# Fitting a nanobody to ribosomal protein eL33

How can a binder cover greasy side chains without stranding the polar groups beside them? This site on large ribosomal subunit protein eL33, from a Candidatus Bathyarchaeota archaeon, mixes leucines with asparagines, threonines and exposed backbone. The binder is a nanobody (VHH) of 122 residues. All structures and outcomes here are model predictions, and experiments might show otherwise.

Target sequence: MRQTSNPSLDEAELKKMKVSELRRLAEELGIESPSKKLKAQLITDILQKQKPPEELVKKRVEPKIEKIVGTILNFKTGMHRQEHHHILIGLPNVDNAESASRYIGRRAVWTSKTGKRIVGRIISVHGRNGTLLGRFRRGLPGQALGSNVEIL

Starting nanobody: QVQLVETGGGLVQAGGSLRLSCAASGNTFGIQLMGWYRQAPGKQRELVAAINIDGETGYADSVQGRFTISRDNAKNAVYLQMNSLTPEDTAVYFCNAVQMKSGPGYGIKHYWGQGTQVTVSS

Here is the predicted structure of the unmutated complex.
Amino acid sequence: MRQTSNPSLDEAELKKMKVSELRRLAEELGIESPSKKLKAQLITDILQKQKPPEELVKKRVEPKIEKIVGTILNFKTGMHRQEHHHILIGLPNVDNAESASRYIGRRAVWTSKTGKRIVGRIISVHGRNGTLLGRFRRGLPGQALGSNVEIL
Amino acid sequence: QVQLVETGGGLVQAGGSLRLSCAASGNTFGIQLMGWYRQAPGKQRELVAAINIDGETGYADSVQGRFTISRDNAKNAVYLQMNSLTPEDTAVYFCNAVQMKSGPGYGIKHYWGQGTQVTVSS
């Protein structure tokens, strides 16, 4: 859980400020090289400096929504398409068809280097070694091979 | 388990070429994919190129058309031919292998080499 206490400014308030005001605030907080940072980076850095360090935050037991990070291993090529809508995914600690089947129906999200997201779903198990088959709403580019994919 | 050794890095002038090599040894059964990542100072490690056991390849947009990944299955090796290098390609290049194994606690495993420096001067 994130908790920000006043007198700190929240993200909405920081977004309303001019870059020059953000740089002055960053200097007061001891943030390095504020004159060389973009507005969005200044806001991120200021928000981080205003919250307590994570090691000082009181522990709180909460339910965690666990995401799992897999690796795109292959494009299912039986369809011979230029766009790669069907993707073979490997997960850590998922090593057989039974354990893999628990993931059928879950969302899969691929995020590009620029932050664009392509969403798909796990539709079946592939083979006996825990590989998953995902179908994405839009075809993944070839650069997705070997990259991370989040299973939600 | 799996050991990866990179070679071929060095200093090169802009416009030049280098060829990186990576050999996998140890328990290599089940490797599904190998590739190259790079990390410039102050930046996150990024995927550059990958090749899987079926010979399919993928490239980052920034290197498409200039870099070519290839493999030699008999030697468990992958290569990265880097042409038309620019100073923006300067980074430590890491070989990566993704292994899929059955058994408790397995599934996919990532292995990494120690990295090889590539420096492109203007």
């Amino acid at each position: 859980m994130r908790q920000t206490s006043n007198p700190s400014l929240d993200e909405a308030e920081l977004k309303k400020m001019k870059v020059s005001e953000l740089r002055r605030l960053a200097e007061e907080l001891g943030i390095e090289s504020p004159s060389k940072k973009l507005k969005a980076q200044l806001i991120t850095d200021i928000l981080q400096k205003q919250k307590p360090p994570e090691e000082l935050v009181k522990k709180r037991v909460e339910p965690k929504i666990e995401k799992i990070v897999g690796t795109i291993l292959n494009f299912k090529t039986g369809m011979h398409r230029q766009e790669h809508h069907h993707i073979l995914i490997g997960l850590p600690n998922v090593d057989n068809a039974e354990s893999a089947s628990r993931y059928i129906g879950r969302r899969a999200v691929w995020t590009s280097k620029t932050g664009k997201r392509i969403v798909g779903r796990i539709i079946s198990v592939h083979g006996r070694n825990g590989t998953l088959l995902g179908r994405f709403r839009r075809g993944l580019p070839g650069q997705a091979l070997g990259s991370n994919v989040e299973i939600l | 388990q799996v050991q990866l050794v990179e070679t071929g890095g060095g200093l090169v002038q802009a416009g030049g070429s280098l060829r990186l090599s990576c050999a996998a040894s140890g328990n290599t059964f089940g490797i599904q994919l190998m590739g190259w990542y790079r990390q410039a100072p102050g930046k996150q490690r990024e995927l550059v190129a990958a090749i899987n056991i079926d010979g399919e390849t993928g490239y980052a947009d920034s290197v498409q058309g200039r870099f070519t990944i290839s493999r030699d299955n008999a030697k468990n090796a992958v290569y990265l031919q880097m042409n038309s290098l620019t100073p923006e390609d300067t980074a430590v290049y890491f070989c990566n292998a993704v292994q899929m194994k059955s058994g408790p606690g397995y599934g996919i495993k990532h292995y990494w080499g120690q990295g090889t420096q590539v420096t492109v001067s203007s």

Numbering runs sequentially along each chain, and CDR1 to CDR3 are the nanobody's binding loops. Each mutant is made from and compared with the reference, the best design so far.

## Aspartate in place of Ser102

Ser102, in the binder's CDR3, only grazes the target's Asp95 and Asn129. With aspartate there, how well does the nanobody bind?

Result: Probably about as well as before, so the reference stays. Aspartate merely brushes Asn129, and its charge finds no partner.

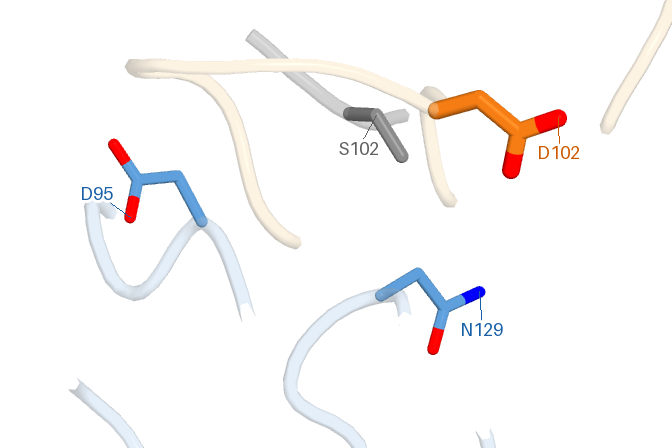
Aspartate in place of Ser102 near the target's Asp95 and Asn129, with the old side chain gray, the new one orange and target residues blue. In every panel, a dashed line is a polar contact in that particular model; some don't hold up in repeat predictions, and the text doesn't count them.

## Tyrosine in place of Met100

Met100, in CDR3, lies against the target's Asn129, Gly130 and Thr131. How does binding shift, if at all, with tyrosine?

Result: Predicted binding hardly shifts, and methionine stays. Tyrosine meets the target's Leu73 and Asn129 and hydrogen-bonds to Thr131. Losses elsewhere, including the bond from the binder's Glu56 to the target's Phe75 backbone, may cancel the gain.

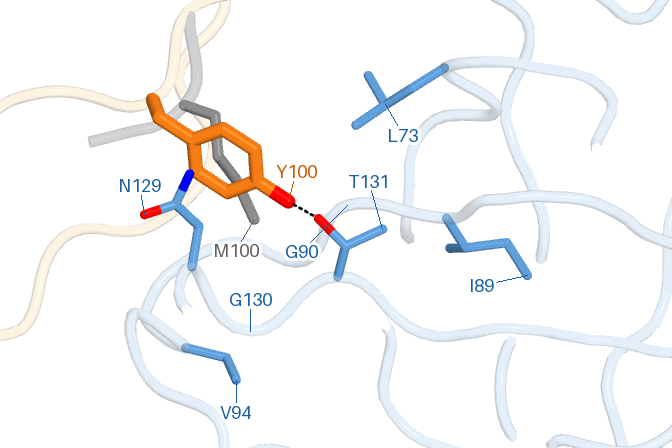
Tyrosine in place of Met100, with the target's Leu73, Asn129 and Thr131.

## Phenylalanine in place of Tyr59

Tyr59, in CDR2, skims the target's Gly142 and Gln143. Which binds more tightly, the phenylalanine mutant or the reference?

Result: The reference does, by prediction. Phenylalanine still skims Gln143, while the binder's Glu56 loses its bond to the target's Phe75. The faint contacts at position 59 do not explain why removing a hydroxyl matters.

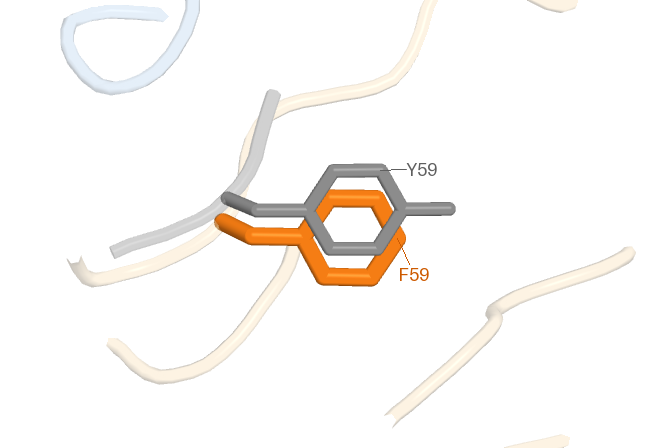
Phenylalanine in place of Tyr59, with no target residue near enough to draw.

## Threonine in place of Ala50

Ala50, in CDR2, rests against the target's Leu145. Would the threonine mutant lose grip?

Result: Yes, its predicted grip loosens greatly, and alanine stays. No reliable binding arrangement emerges. A branched, partly polar side chain probably fits badly where a methyl group meets leucine.

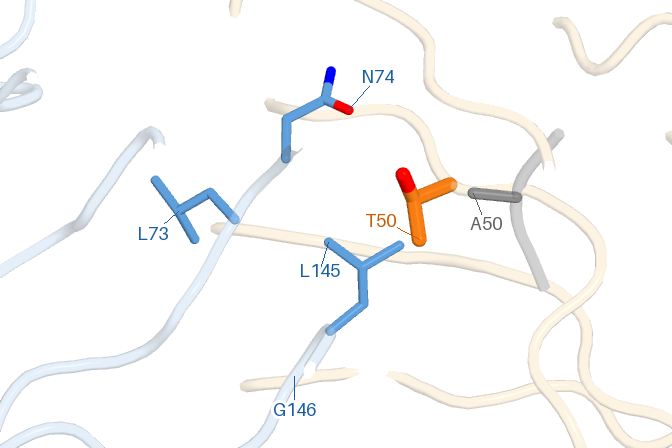
Threonine in place of Ala50, with the target's Leu73, Leu145 and Gly146.

## Histidine in place of Ile108

Ile108, in CDR3, covers the target's Thr71, Gly90, Leu91 and Pro92, and pairs with Leu91 backbone to backbone. Is histidine harmful or helpful to the complex?

Result: Neither; it is predicted to be roughly neutral and is not kept. Histidine preserves the backbone pairing, touches the target's Leu73 and Gly90, and hydrogen-bonds to Thr131. Contacts lost by the binder's Leu33, Glu56 and Val98 may offset the new ones.

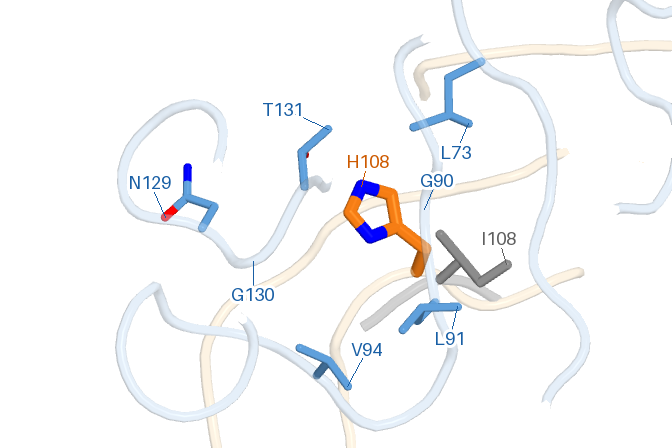
Histidine in place of Ile108, with the target's Leu73, Gly90, Leu91 and Thr131.

## Lysine in place of Ser102

Ser102 of CDR3 makes only glancing contact with the target's Asp95 and Asn129. Is the lysine mutant a worse binder than the reference?

Result: No, it is predicted to bind better and becomes the reference. Lysine hydrogen-bonds to the backbone of the target's Asp95 and Arg128, and the binder's Tyr106 gains a backbone bond to Val94. Lysine's long reach and donor group probably let it find carbonyl oxygens that serine and aspartate cannot use.

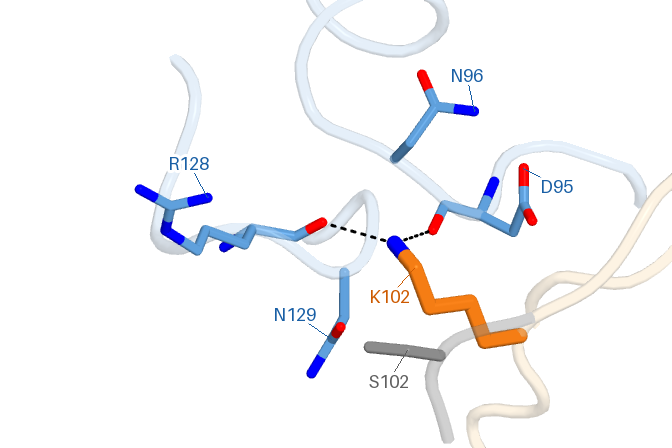
Lysine in place of Ser102, with the target's Asp95, Arg128 and Asn129.

## Serine in place of Gly58

Gly58, in CDR2, lightly touches the target's Gly142, Gln143 and Leu145. With serine there, how well does the nanobody bind?

Result: Probably far less well, so glycine stays. The mutant has no dependable placement on the target. Even a small side chain may crowd this spot, or the backbone may need a shape that glycine adopts most easily.

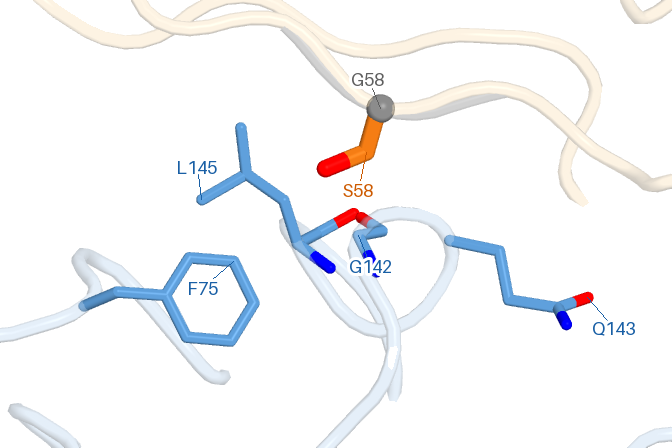
Serine in place of Gly58, overlaid on the reference pose near the target's Gly142, Gln143 and Leu145.

## Phenylalanine in place of Leu33 and leucine in place of Pro104

Leu33, in CDR1, nestles against the target's Leu73, Leu145 and Gly146, while Pro104, in CDR3, grazes Asp95. How does binding shift, if at all, with both replacements?

Result: Predicted binding shifts sharply downward, and neither is kept. The model cannot settle on a complex, and this mutant alone cannot show which replacement is responsible.

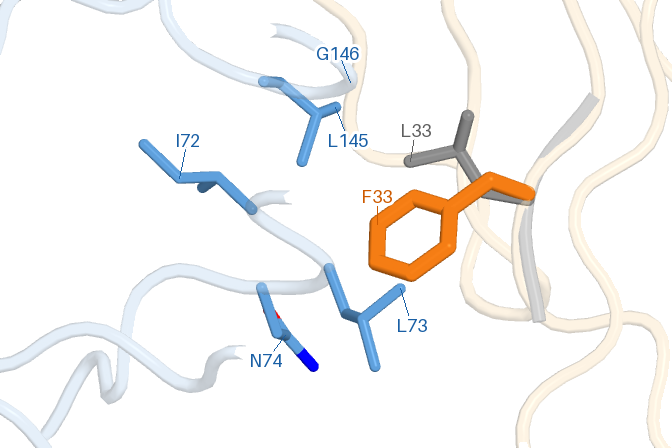
Phenylalanine in place of Leu33, overlaid on the reference pose near the target's Leu73, Leu145 and Gly146.

## Phenylalanine in place of Leu33

Here the only change is to Leu33, the CDR1 residue covering the target's Leu73, Leu145 and Gly146. Which binds more tightly, the phenylalanine mutant or the reference?

Result: The reference does, by a wide predicted margin. Again no trustworthy complex forms, probably because the rigid ring is too bulky for this hydrophobic patch. Phenylalanine alone suffices for the loss, leaving the effect of leucine at 104 unknown.

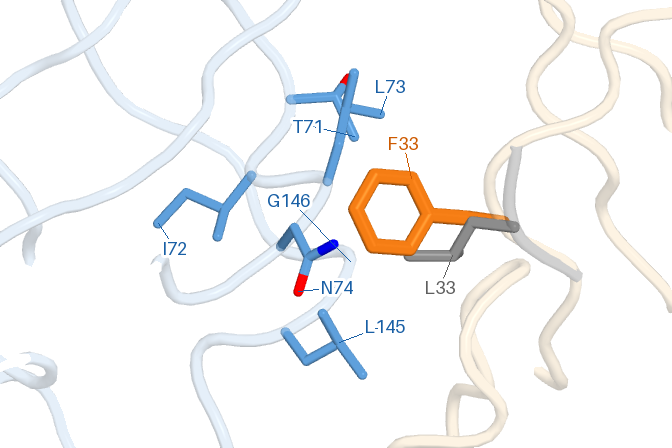
The single replacement of Leu33 by phenylalanine, overlaid on the reference pose near the target's Leu73, Leu145 and Gly146.

## Leucine in place of Gly58

Gly58 of CDR2 just reaches the target's Gly142, Gln143 and Leu145. Would the leucine mutant lose grip?

Result: Yes, its predicted grip loosens greatly, with no credible docking, and glycine stays. Since polar serine and greasy leucine fare alike, space or backbone shape probably matters more than polarity.

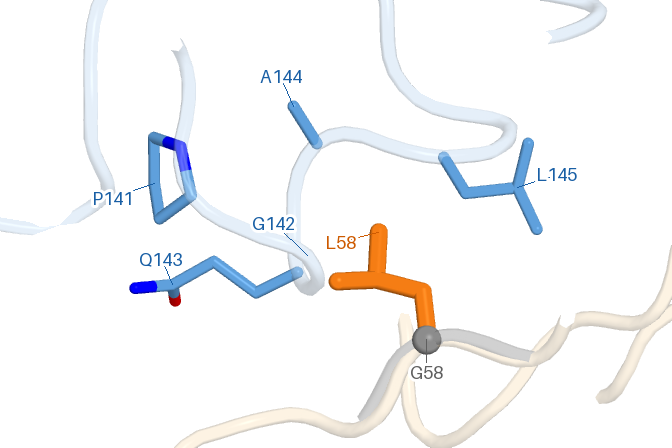
Leucine in place of Gly58, overlaid on the reference pose near the target's Gly142, Gln143 and Leu145.

## Arginine in place of Asp54 and glutamine in place of Gly103

Asp54, in CDR2, hydrogen-bonds to the target's Asn74, and the backbone of Gly103, in CDR3, bonds to Asp95. Is this pair of replacements harmful or helpful?

Result: Helpful, by prediction, and the mutant becomes the reference. Arginine bonds to the target's Phe75 backbone, while glutamine only brushes Asp95. The binder's Lys102 and Tyr106 lose their bonds to Asp95 and Val94, respectively. The contacts do not readily explain the gain, and neither replacement can be credited alone.

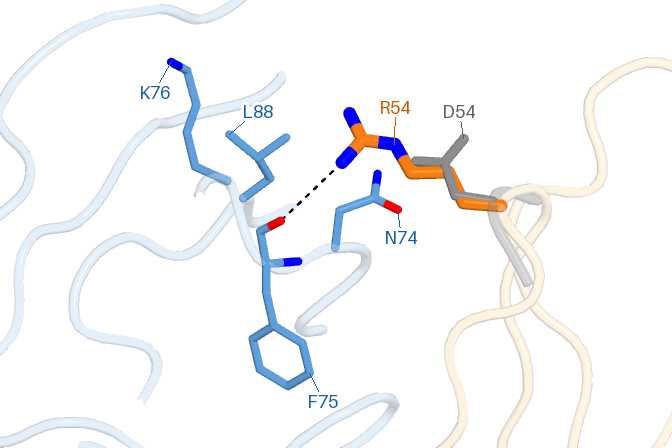
Arginine in place of Asp54, with the target's Asn74, Phe75 and Lys76.

## Valine in place of Leu33

Leu33 of CDR1 spans the target's Leu73, Leu145 and Gly146. Is the valine mutant a worse binder than the reference?

Result: No, it is predicted to bind about the same, and leucine stays. Valine retains only Leu73, which the binder's Met100 now also touches, perhaps compensating. The position seems to tolerate shrinking much better than added bulk.

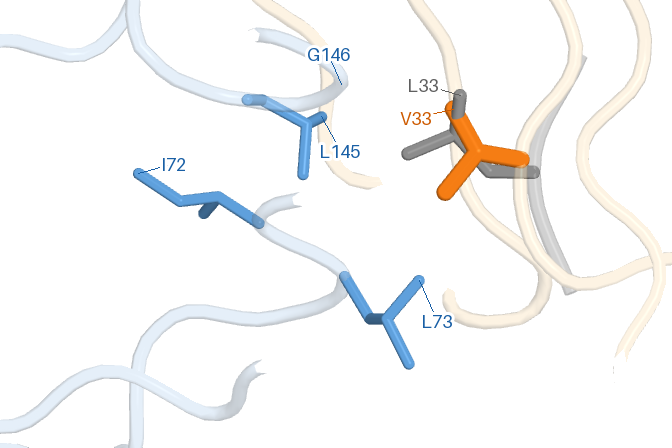
Valine in place of Leu33, with the target's Leu73, Leu145 and Gly146.

## Isoleucine in place of Val98 and arginine in place of Gly107

In CDR3, Val98 leans on the target's Thr71, and Gly107 skims Leu91, Asn93, Val94 and Asp95. After both replacements, how well does the nanobody bind?

Result: Probably far less well, and neither is kept. The mutant's position on the target is uncertain. Both replacements add bulk, so either or both could cause crowding.

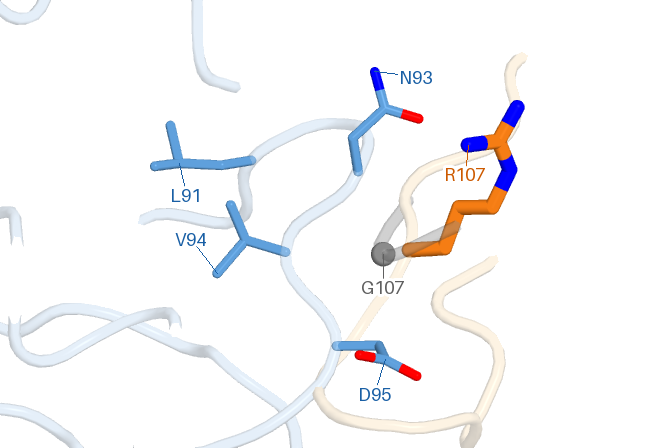
Arginine in place of Gly107, overlaid on the reference pose near the target's Leu91, Asn93, Val94 and Asp95.

## Glutamine in place of Glu56

In the current reference, Glu56 of CDR2 only grazes the target's Asn74, Phe75 and Leu145. How does binding shift, if at all, with glutamine?

Result: Predicted binding shifts upward, and this mutant becomes the reference. Glutamine hydrogen-bonds to the target's Phe75 backbone and lies against Phe75 and Met79. A neutral amide can donate as well as accept hydrogen bonds, and is probably easier than a carboxylate to bury beside these greasy residues.

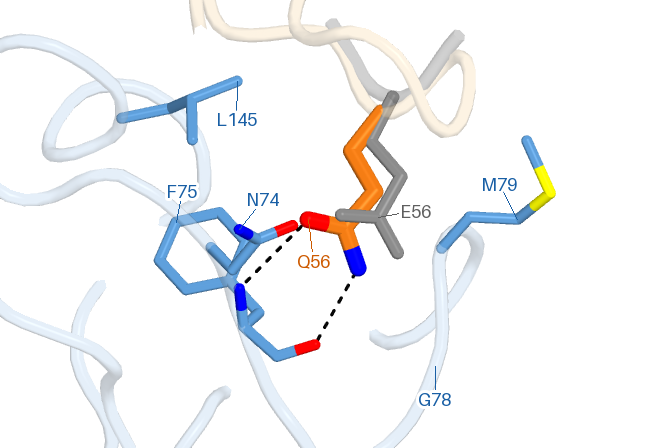
Glutamine in place of Glu56, with the target's Asn74, Phe75 and Met79.

## Threonine in place of Tyr59

Tyr59 of CDR2 has only faint contact with the target's Gly142 and Gln143. Which binds more tightly, the threonine mutant or the reference?

Result: Neither; they look equivalent in the model, and tyrosine stays. Threonine just brushes Gln143, so the ring seems dispensable. Threonine and tyrosine both carry a hydroxyl that phenylalanine lacks, but no target contact shows a role for it.

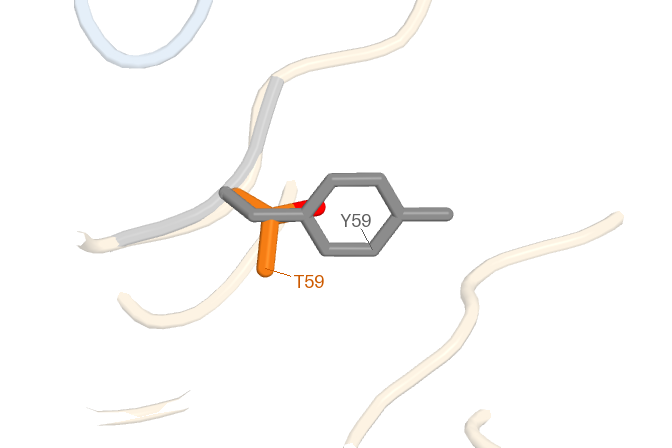
Threonine in place of Tyr59, with no target residue near enough to draw.

## Leucine in place of Asn52 and asparagine in place of Ile108

Asn52, in CDR2, hydrogen-bonds to the target's Asn74 and the Leu73 backbone. Ile108, in CDR3, covers Thr71 and Gly90 through Pro92, pairing with the Leu91 backbone. Would this double mutant lose grip?

Result: Yes, its predicted grip loosens greatly, and neither replacement is kept. No convincing complex appears. Leucine cannot make asparagine's side-chain bonds, and asparagine offers less greasy surface than isoleucine, but their effects cannot be separated.

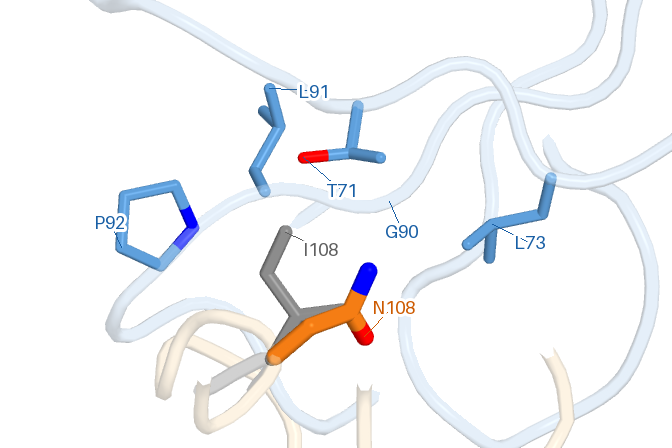
Asparagine in place of Ile108, overlaid on the reference pose near the target's Thr71, Gly90, Leu91 and Pro92.

## Serine in place of Gly107

Gly107 of CDR3 lightly touches the target's Leu91, Asn93, Val94 and Asp95. Is serine harmful or helpful to the complex?

Result: Very harmful, by prediction, so glycine stays. Serine touches the target's Pro92 and bonds to the backbone of Asn93 and Val94. However, the binder's Leu33, Asn52 and Val98 lose contacts with the target's Leu73, Asn74 and Thr71, respectively. Accommodating a side chain here may pull the nanobody off that strand, which would also fit the mutant containing Arg107.

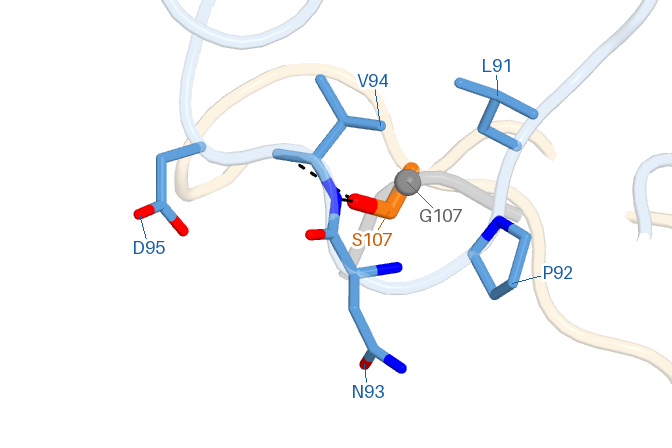
Serine in place of Gly107, with the target's Pro92, Asn93 and Val94.

## Threonine in place of Gly105

Gly105, in CDR3, grazes the target's Asn93. Is the threonine mutant a worse binder than the reference?

Result: Yes, it is predicted to bind worse, and glycine stays. Threonine makes no lasting target contact. The binder's Lys102 loses its bond to the target's Arg128, and Gln103 loses the backbone bond to Asp95 that it makes in the current reference. A branched residue probably reshapes the loop.

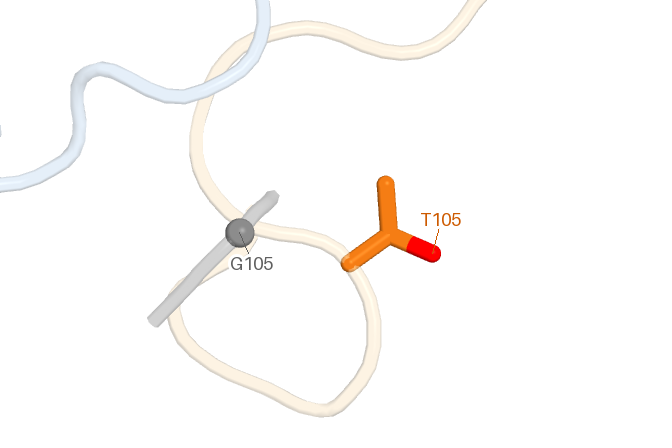
Threonine in place of Gly105, with the reference binder overlaid on the mutant's pose and no target residue near enough to draw.

## What this target wants from a binder

The best design carries Arg54, Gln56, Lys102 and Gln103. It is predicted to bind far better than the starting nanobody, with a confidently modelled interface.

Final sequence: QVQLVETGGGLVQAGGSLRLSCAASGNTFGIQLMGWYRQAPGKQRELVAAINIRGQTGYADSVQGRFTISRDNAKNAVYLQMNSLTPEDTAVYFCNAVQMKKQPGYGIKHYWGQGTQVTVSS

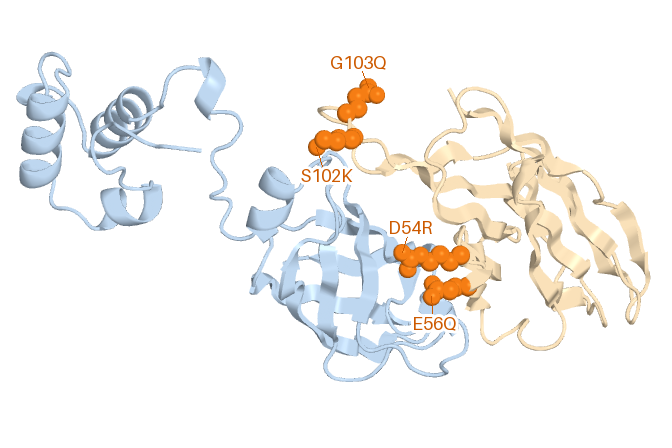
The whole final complex, with the target pale blue, the binder pale orange and side chains that differ from the start as orange spheres.

The predictions favor compact hydrophobic residues over the target's Leu73, Leu145 and Gly146: leucine or valine at binder position 33 and alanine at 50. The binder's Val98, Ile108 and His110 cover the target's Thr71, and histidine is tolerated at 108. In the framework, Leu47 meets the target's Gly146 and Ser147, Glu46 forms a salt bridge with Lys113, and Asp61 bonds to Gln143, though none was varied.

The predictions also favor partners for the target's exposed backbone. The binder's Asn52 bonds to Leu73, neutral Gln56 to Phe75, and long, cationic Lys102 to Arg128, while Tyr106 and Ile108 pair through their own backbones with Asn93 and Leu91. Arg54 and Gln103 are supported only as a pair.

The predictions disfavor phenylalanine at binder positions 33 and 59, threonine at 50, and replacing the glycines at 58, 105 and 107. Those glycines make little contact, yet they seem to supply the room or loop shape that keeps the other contacts in place.